The binder covers a largely helical patch on the ribosomal subunit interface protein from Flavobacterium, where aromatic and aliphatic side chains lie among charged ones. It is a 72-residue minibinder that lays two helices against this surface. All structures and outcomes here are computed, and no affinity has been measured.

Target sequence: MQVTIHTDNHIENSDRRETYFNEVINQKLKRFDDFITALEVHVTDENSKDRTGNADIRCQIEARINGKSPLSATCHADTVEKAIGGCIEKIKHALEHTYDKMRSH

Starting binder sequence: NSERNRKLYKRLLSYIREDAIEEKRKNGRINIKALKDRLELVLSLVEDEPEEIREEIRRIAREIIEEAKRLN

This is the structural model for those sequences.
């Protein structure tokens, strides 16, 4: 599946990190390769300036599915990696539910 | 197949290691928390692999953490 990752300008990033996350996501969701046409990942730093306490990174994933409305998930964490990781697990769970329903019919 | 997956996991670990080295060069310090979180994502990928592969990947992950700590 094609995975596109969009990061906030305040988040340090690189081609290497984007490649890494792309490959992790593709491997985690491999069983849905025939089902998902595209995956959009948005990562934002919710706490870039004026907040006290830990960082608040938000990840949102939208999964485009053949002939169906997109599925989406959101996760907050104190690192980009945890936010993306948590969001992957949430979207995986949503996909499992929809995928299993489709196969039952 | 397991051999293709082993190559994938080792490539991912190589990306993480090279990223940490670049982070040290650019910023003077490696964020160990973020590094560990990246390594945990790879470790979650191997949970269903044969023990031989899981142990190999865990060993490499530990080596990357130790190298990063020495660089800091």
């Amino acid at each position: 599946m094609q995975v596109t990752i969009h990061t906030d300008n305040h988040i340090e990033n690189s081609d290497r990190r984007e490649t890494y996350f792309n490959e992790v996501i593709n491997q985690k969701l491999k069983r849905f390769d025939d089902f998902i046409t595209a995956l959009e990942v948005h990562v934002t730093d919710e706490n870039s300036k004026d907040r006290t306490g830990n960082a608040d990174i938000r990840c949102q994933i939208e999964a485009r599915i053949n002939g169906k409305s997109p599925l989406s998930a959101t996760c907050h964490a104190d690192t980009v990696e945890k936010a993306i990781g948590g969001c992957i697990e949430k979207i995986k769970h949503a996909l499992e539910h929809t995928y299993d329903k489709m196969r039952s019919h | 197949n397991s051999e293709r997956n082993r190559k994938l996991y080792k490539r991912l670990l190589s990306y993480i290691r090279e990223d940490a080295i670049e982070e040290k060069r650019k910023n003077g310090r490696i964020n160990i928390k973020a590094l560990k979180d990246r390594l945990e994502l790879v470790l979650s990928l191997v949970e269903d692999e044969p023990e031989e592969i899981r142990e190999e990947i865990r060993r490499i992950a530990r080596e990357i953490i130790e190298e990063a700590k020495r660089l800091n």

Each variant makes one substitution in the binder and is compared with the current lead, the best design so far, which at first is the starting sequence.

Will Glu18 to Gly, in the first helix, let the binder engage the target more strongly? Prediction: no, less strongly. Glu18 rests against the target's Arg16, which glycine hardly reaches. Losing that contact probably matters, and glycine also tends to destabilize helices.

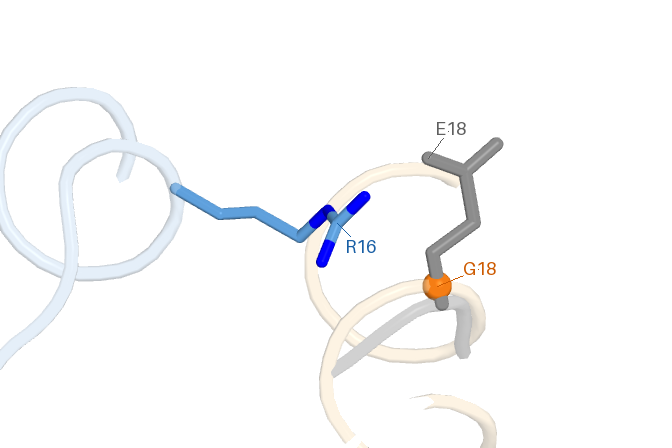
Glu18 to Gly beside target Arg16, with the old side chain in gray, the new in orange and target residues in blue. In every panel, a dashed line is a polar contact in that particular model; the text goes by what most predictions agree on, which may be fewer bonds.

Is binding increased, decreased or unchanged by Leu8 to His? Prediction: sharply decreased. This first-helix leucine lies against target Gln27, whereas histidine meets target Glu23 instead. Binder Leu12 also loses target Val24, and binder Tyr15 loses its hydrogen bond to target Glu23, suggesting that the more polar ring unsettles neighboring contacts.

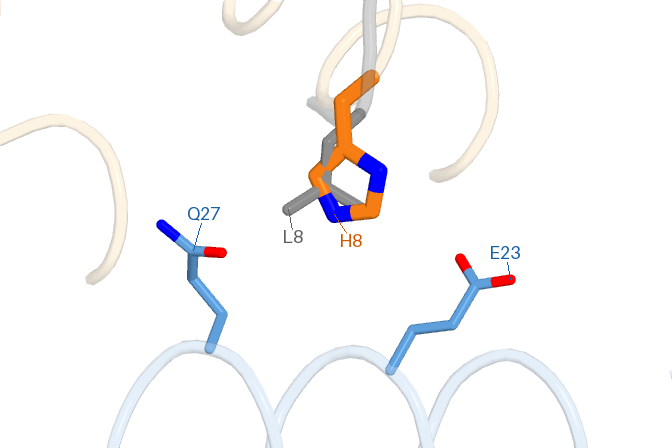
Leu8 to His, with target Glu23 and Gln27.

Does Asp19 to Trp give better affinity than the current lead has? Prediction: no, poorer affinity. Asp19, in the first helix, forms a salt bridge with target Arg17, while tryptophan only grazes it. At target Glu12, a salt bridge from binder Lys26 replaces a hydrogen bond from binder Asn27. The likely cost is giving up Arg17 with too little in return.

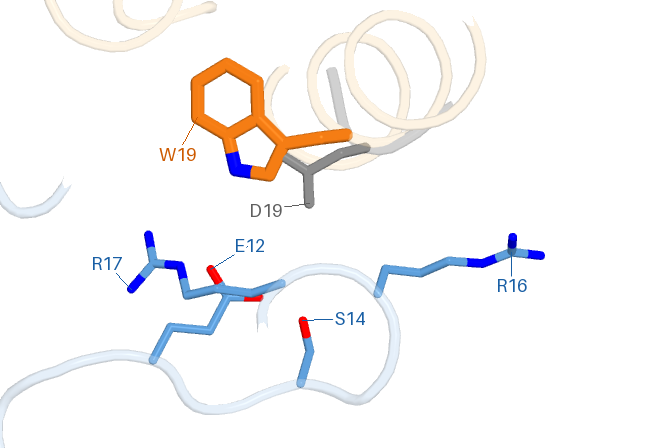
Asp19 to Trp, with target Glu12, Ser14, Arg16 and Arg17.

Does the variant with binder Glu23 changed to Ser bind less well? Prediction: no, it binds better. Both side chains merely brush target Arg17 from the first helix, and binder Tyr15 loses its hydrogen bond to the target's own Glu23. These contacts do not explain the gain. Ser23 joins the current lead.

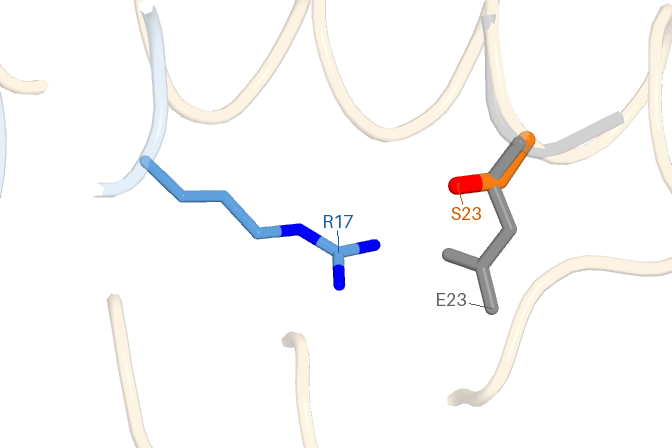
Binder Glu23 to Ser, with target Arg17.

Is Leu12 to Arg likely to harm binding? Prediction: yes, severely. Leu12 nestles among target Tyr20, Glu23 and Val24. With arginine, the binder cannot be placed reliably on the target, so its new contacts are unknown. A long, charged side chain plausibly fits poorly on this largely nonpolar spot.

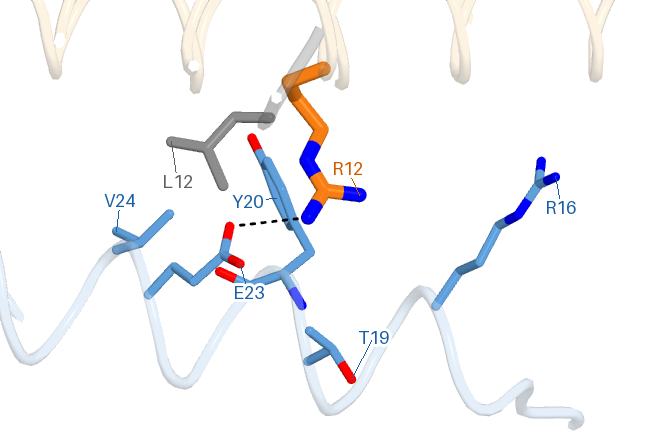
Leu12 to Arg, with target Arg16, Thr19, Tyr20, Glu23 and Val24.

Does Asn27 to Lys bring about stronger binding? Prediction: no, it roughly matches the current lead. Late in the first helix, asparagine's hydrogen bond to target Glu12 gives way to packing and a salt bridge with the same loop residue. An ion pair at the edge of an interface may be worth little more than a hydrogen bond, since water competes for both.

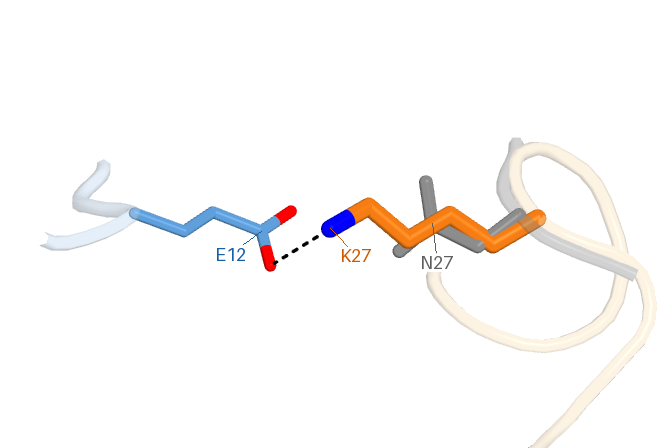
Asn27 to Lys, with target Glu12.

Will Glu22 to Asp tighten the binder's hold? Prediction: no, it holds about as strongly. Either acid forms a salt bridge from the first helix to target Arg16, so shortening the side chain appears to change little.

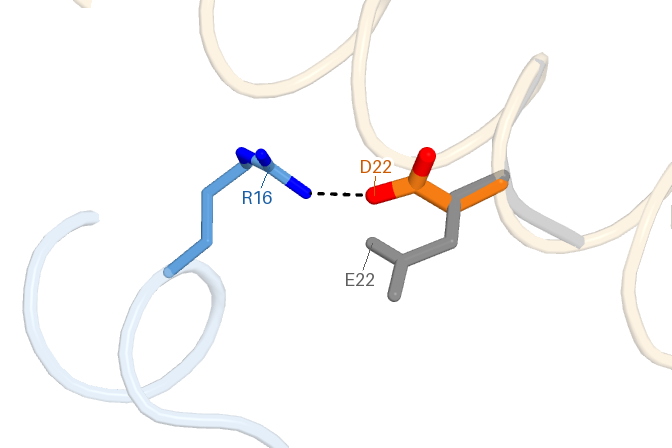
Glu22 to Asp, with target Arg16.

What does Arg38 to Met, in the second helix, do to binding? Prediction: it increases. Arginine has a salt bridge with target Glu81 but sits close to the like charge of target Arg17. Methionine has neither interaction, yet keeps the packing against target Tyr20 and Glu81 and the backbone hydrogen bond to Tyr20. Binder Val42 now reaches Tyr20 too, and binder Asp37 no longer brings its charge near Glu81. Less repulsion and more nonpolar contact probably outweigh the lost bridge. Met38 is carried forward alongside Ser23.

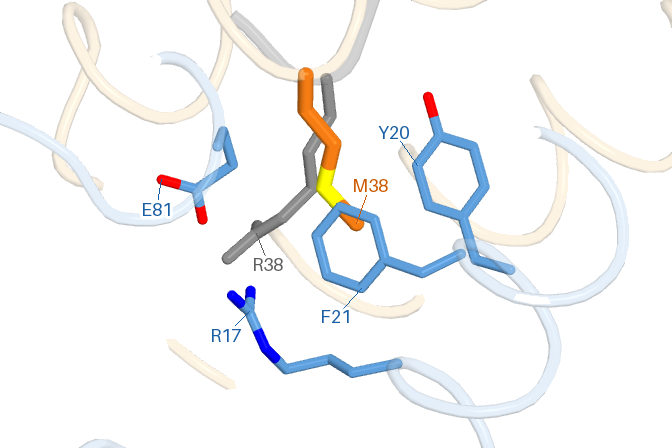
Arg38 to Met, with target Arg17, Tyr20, Phe21 and Glu81.

Does Leu41 to Glu improve affinity? Prediction: no, affinity is far poorer. This second-helix leucine sits against the rings of target Tyr20 and Phe21. Glutamate leaves both for target Val24 and a salt bridge with Lys28, coming near the like-charged Glu89, while binder Leu45 loses Val24. The new ion pair seems a poor exchange for hydrophobic packing.

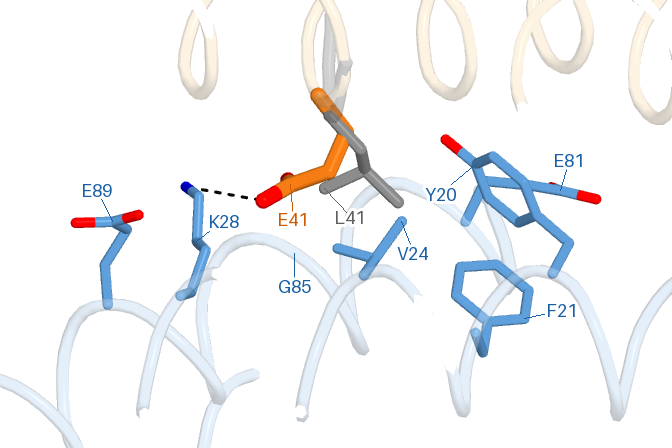
Leu41 to Glu, with target Tyr20, Phe21, Val24, Lys28, Glu81, Gly85 and Glu89.

Does the Ile16 to Asn variant bind less well than the current lead? Prediction: no, about as well. Asparagine keeps this first-helix contact with target Tyr20, while binder Met38 gains target Phe21 and binder Leu41 gains target Val24. Those adjustments may offset the more polar side chain.

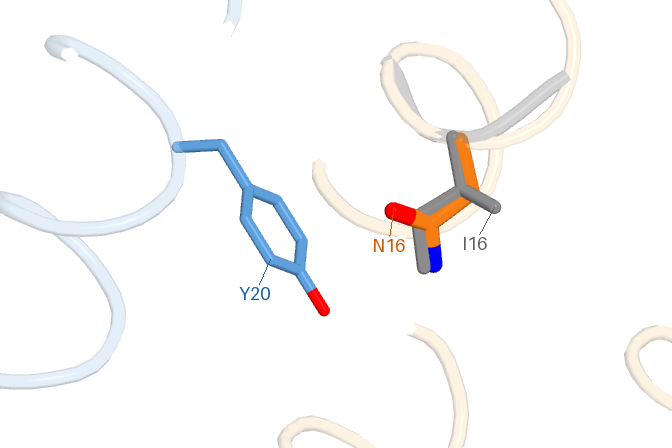
Ile16 to Asn, with target Tyr20.

Is Leu12 to Lys likely to be harmful? Prediction: yes, it weakens binding. Lysine stays on target Tyr20 and adds a salt bridge to target Glu23 and a hydrogen bond to Gln27. However, it loses target Val24, and binder Leu8 loses Gln27. Taken with the arginine variant, this suggests that the site prefers a nonpolar side chain to a positive one, even with an acid within reach.

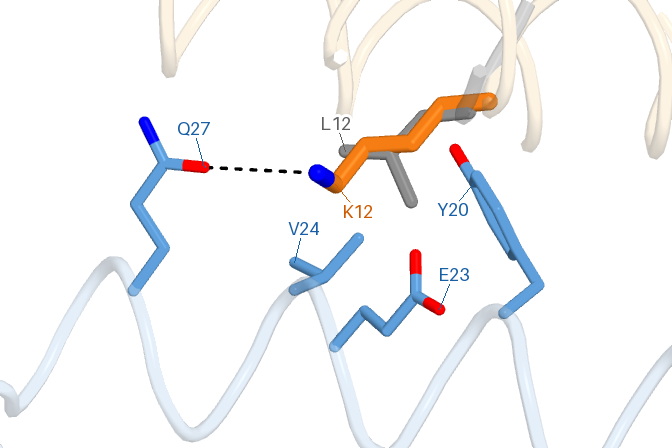
Leu12 to Lys, with target Tyr20, Glu23, Val24 and Gln27.

Does stronger binding result from Arg11 to Tyr? Prediction: no, binding weakens. Arg11 reaches from the first helix to form a salt bridge with target Glu23, whereas tyrosine finds no lasting partner. Binder Leu12 and Leu45 both lose target Val24, so the bridge may help seat the hydrophobic residues nearby.

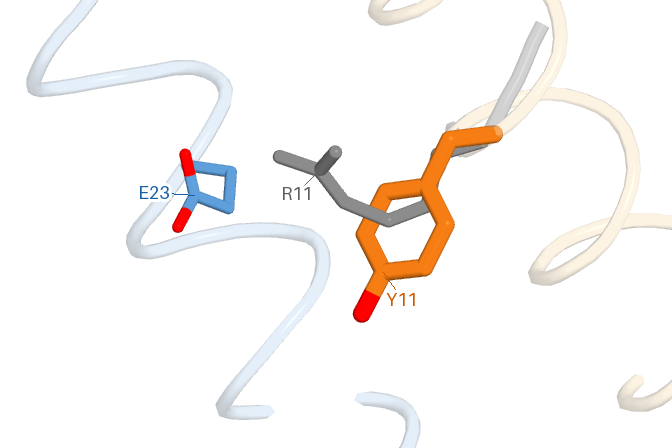
Arg11 to Tyr, with target Glu23.

Will Ala34 to Val let the second helix engage the target more strongly? Prediction: no, about as strongly. Alanine skims target Thr79 and Glu81, and valine skims Arg17 and Glu81. The extra bulk finds no substantial contact, which may be why it adds nothing.

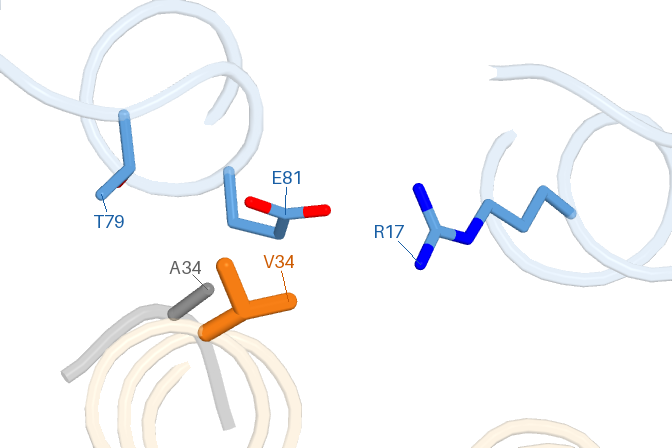
Ala34 to Val, with target Arg17, Thr79 and Glu81.

Does Glu18 to Gln raise binding, lower it or leave it alone? Prediction: it is essentially unchanged. In the current lead, Glu18 both lies against target Arg16 and forms a salt bridge with it. Glutamine keeps the packing and offers a hydrogen bond, so the charge looks dispensable.

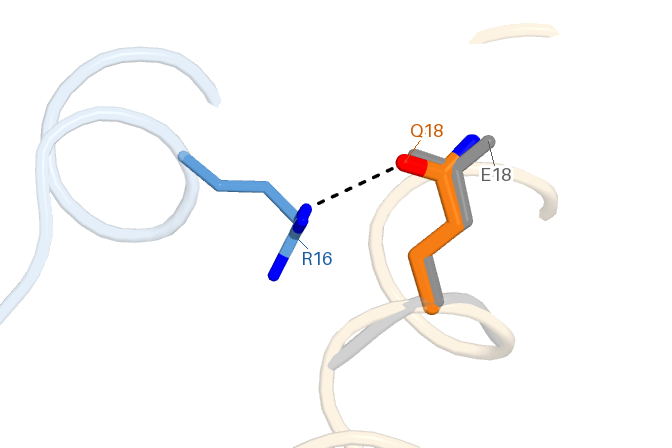
Glu18 to Gln, with target Arg16.

Does Ser23 to Asp give the binder better affinity? Prediction: no, about equal affinity. Serine is only just in reach of target Glu12, and aspartate places a like charge near it without evident cost. Since an acid is tolerated, simple removal of charge is unlikely to explain serine's earlier advantage over glutamate.

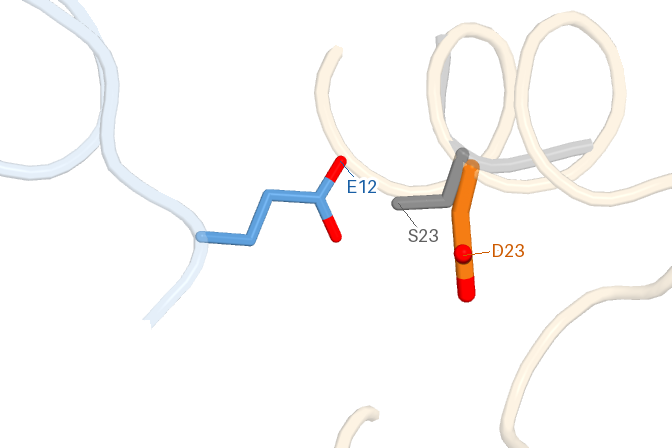
Ser23 to Asp, with target Glu12.

Does the Asp19 to Tyr variant bind less well? Prediction: no, just as well. The salt bridge to target Arg17 goes, but tyrosine lies against target Ser14, Arg17 and Glu81 and hydrogen-bonds to the last two. These contacts probably compensate in a way that tryptophan, tried on an earlier lead, does not.

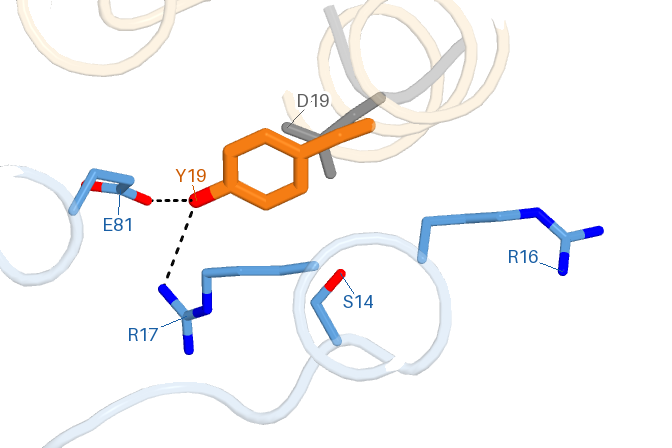
Asp19 to Tyr, with target Ser14, Arg16, Arg17 and Glu81.

Is Glu18 to Trp likely to hurt binding? Prediction: no, it is likely neutral. Tryptophan gives up the salt bridge but still leans on target Arg16. Glutamate, glutamine and tryptophan all cover this arginine and glycine does not, which suggests that contact matters more here than charge.

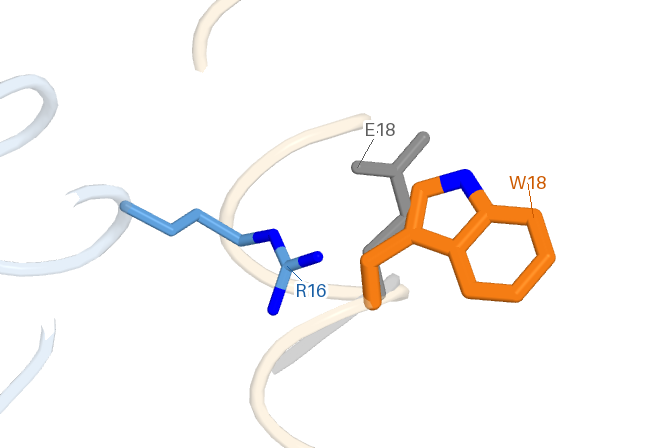
Glu18 to Trp, with target Arg16.

Does Glu22 to His strengthen binding? Prediction: no, it stays level with the current lead. In this lead Glu22 has only marginal contact with target Arg16, and histidine just brushes Arg16 and Glu12. There seems to be little to lose or gain.

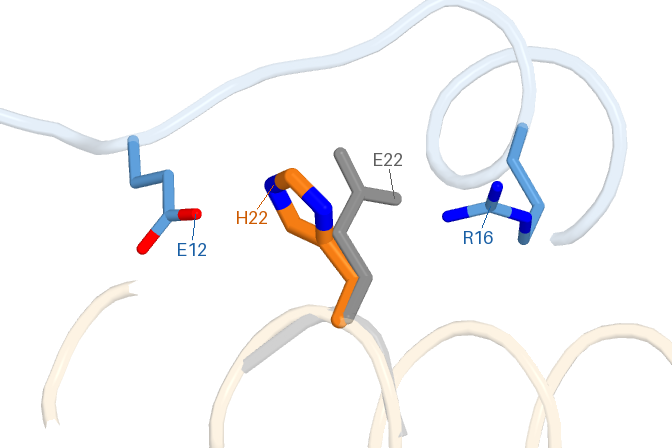
Glu22 to His, with target Glu12 and Arg16.

The best design overall carries two substitutions, Glu23 to Ser and Arg38 to Met. It is predicted to bind better than the starting design, and its interface is modelled with confidence.

Final binder sequence: NSERNRKLYKRLLSYIREDAIESKRKNGRINIKALKDMLELVLSLVEDEPEEIREEIRRIAREIIEEAKRLN

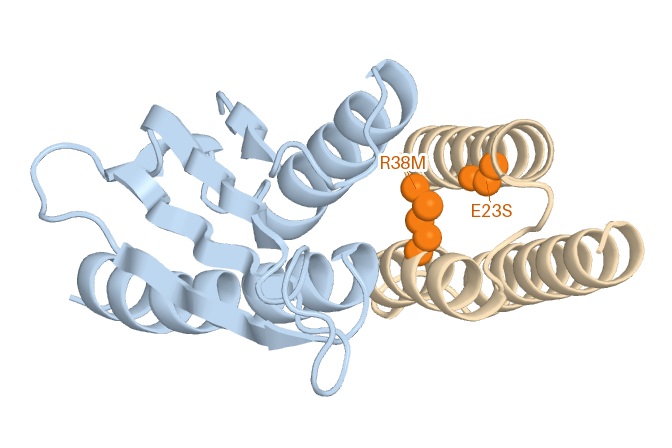
The final complex, with the target in pale blue, the binder in pale orange and the side chains that differ from the start as orange spheres.

What, then, does this target want from a binder? The predictions favor nonpolar cover for target Tyr20, Phe21, Val24 and Gln27, supplied by leucines at binder positions 8, 12 and 41. Binder Tyr15, Val42 and Leu45 share this surface, though their roles are untested. At position 38, between target Tyr20 and Glu81 and near Arg17, methionine is preferred to arginine.

Around that core, the predictions favor binder Arg11 paired with target Glu23, a side chain at position 18 large enough to rest on target Arg16, and one at position 19 that bonds to target Arg17, as aspartate and tyrosine do. Binder position 23 does better with the short serine or aspartate than with glutamate, for unclear reasons, while positions 16, 22, 27 and 34 tolerate the changes tried. The substitutions to avoid are histidine at 8, tyrosine at 11, glycine at 18, tryptophan at 19 and a charge in place of Leu12 or Leu41, where even a new salt bridge leaves predicted binding weaker.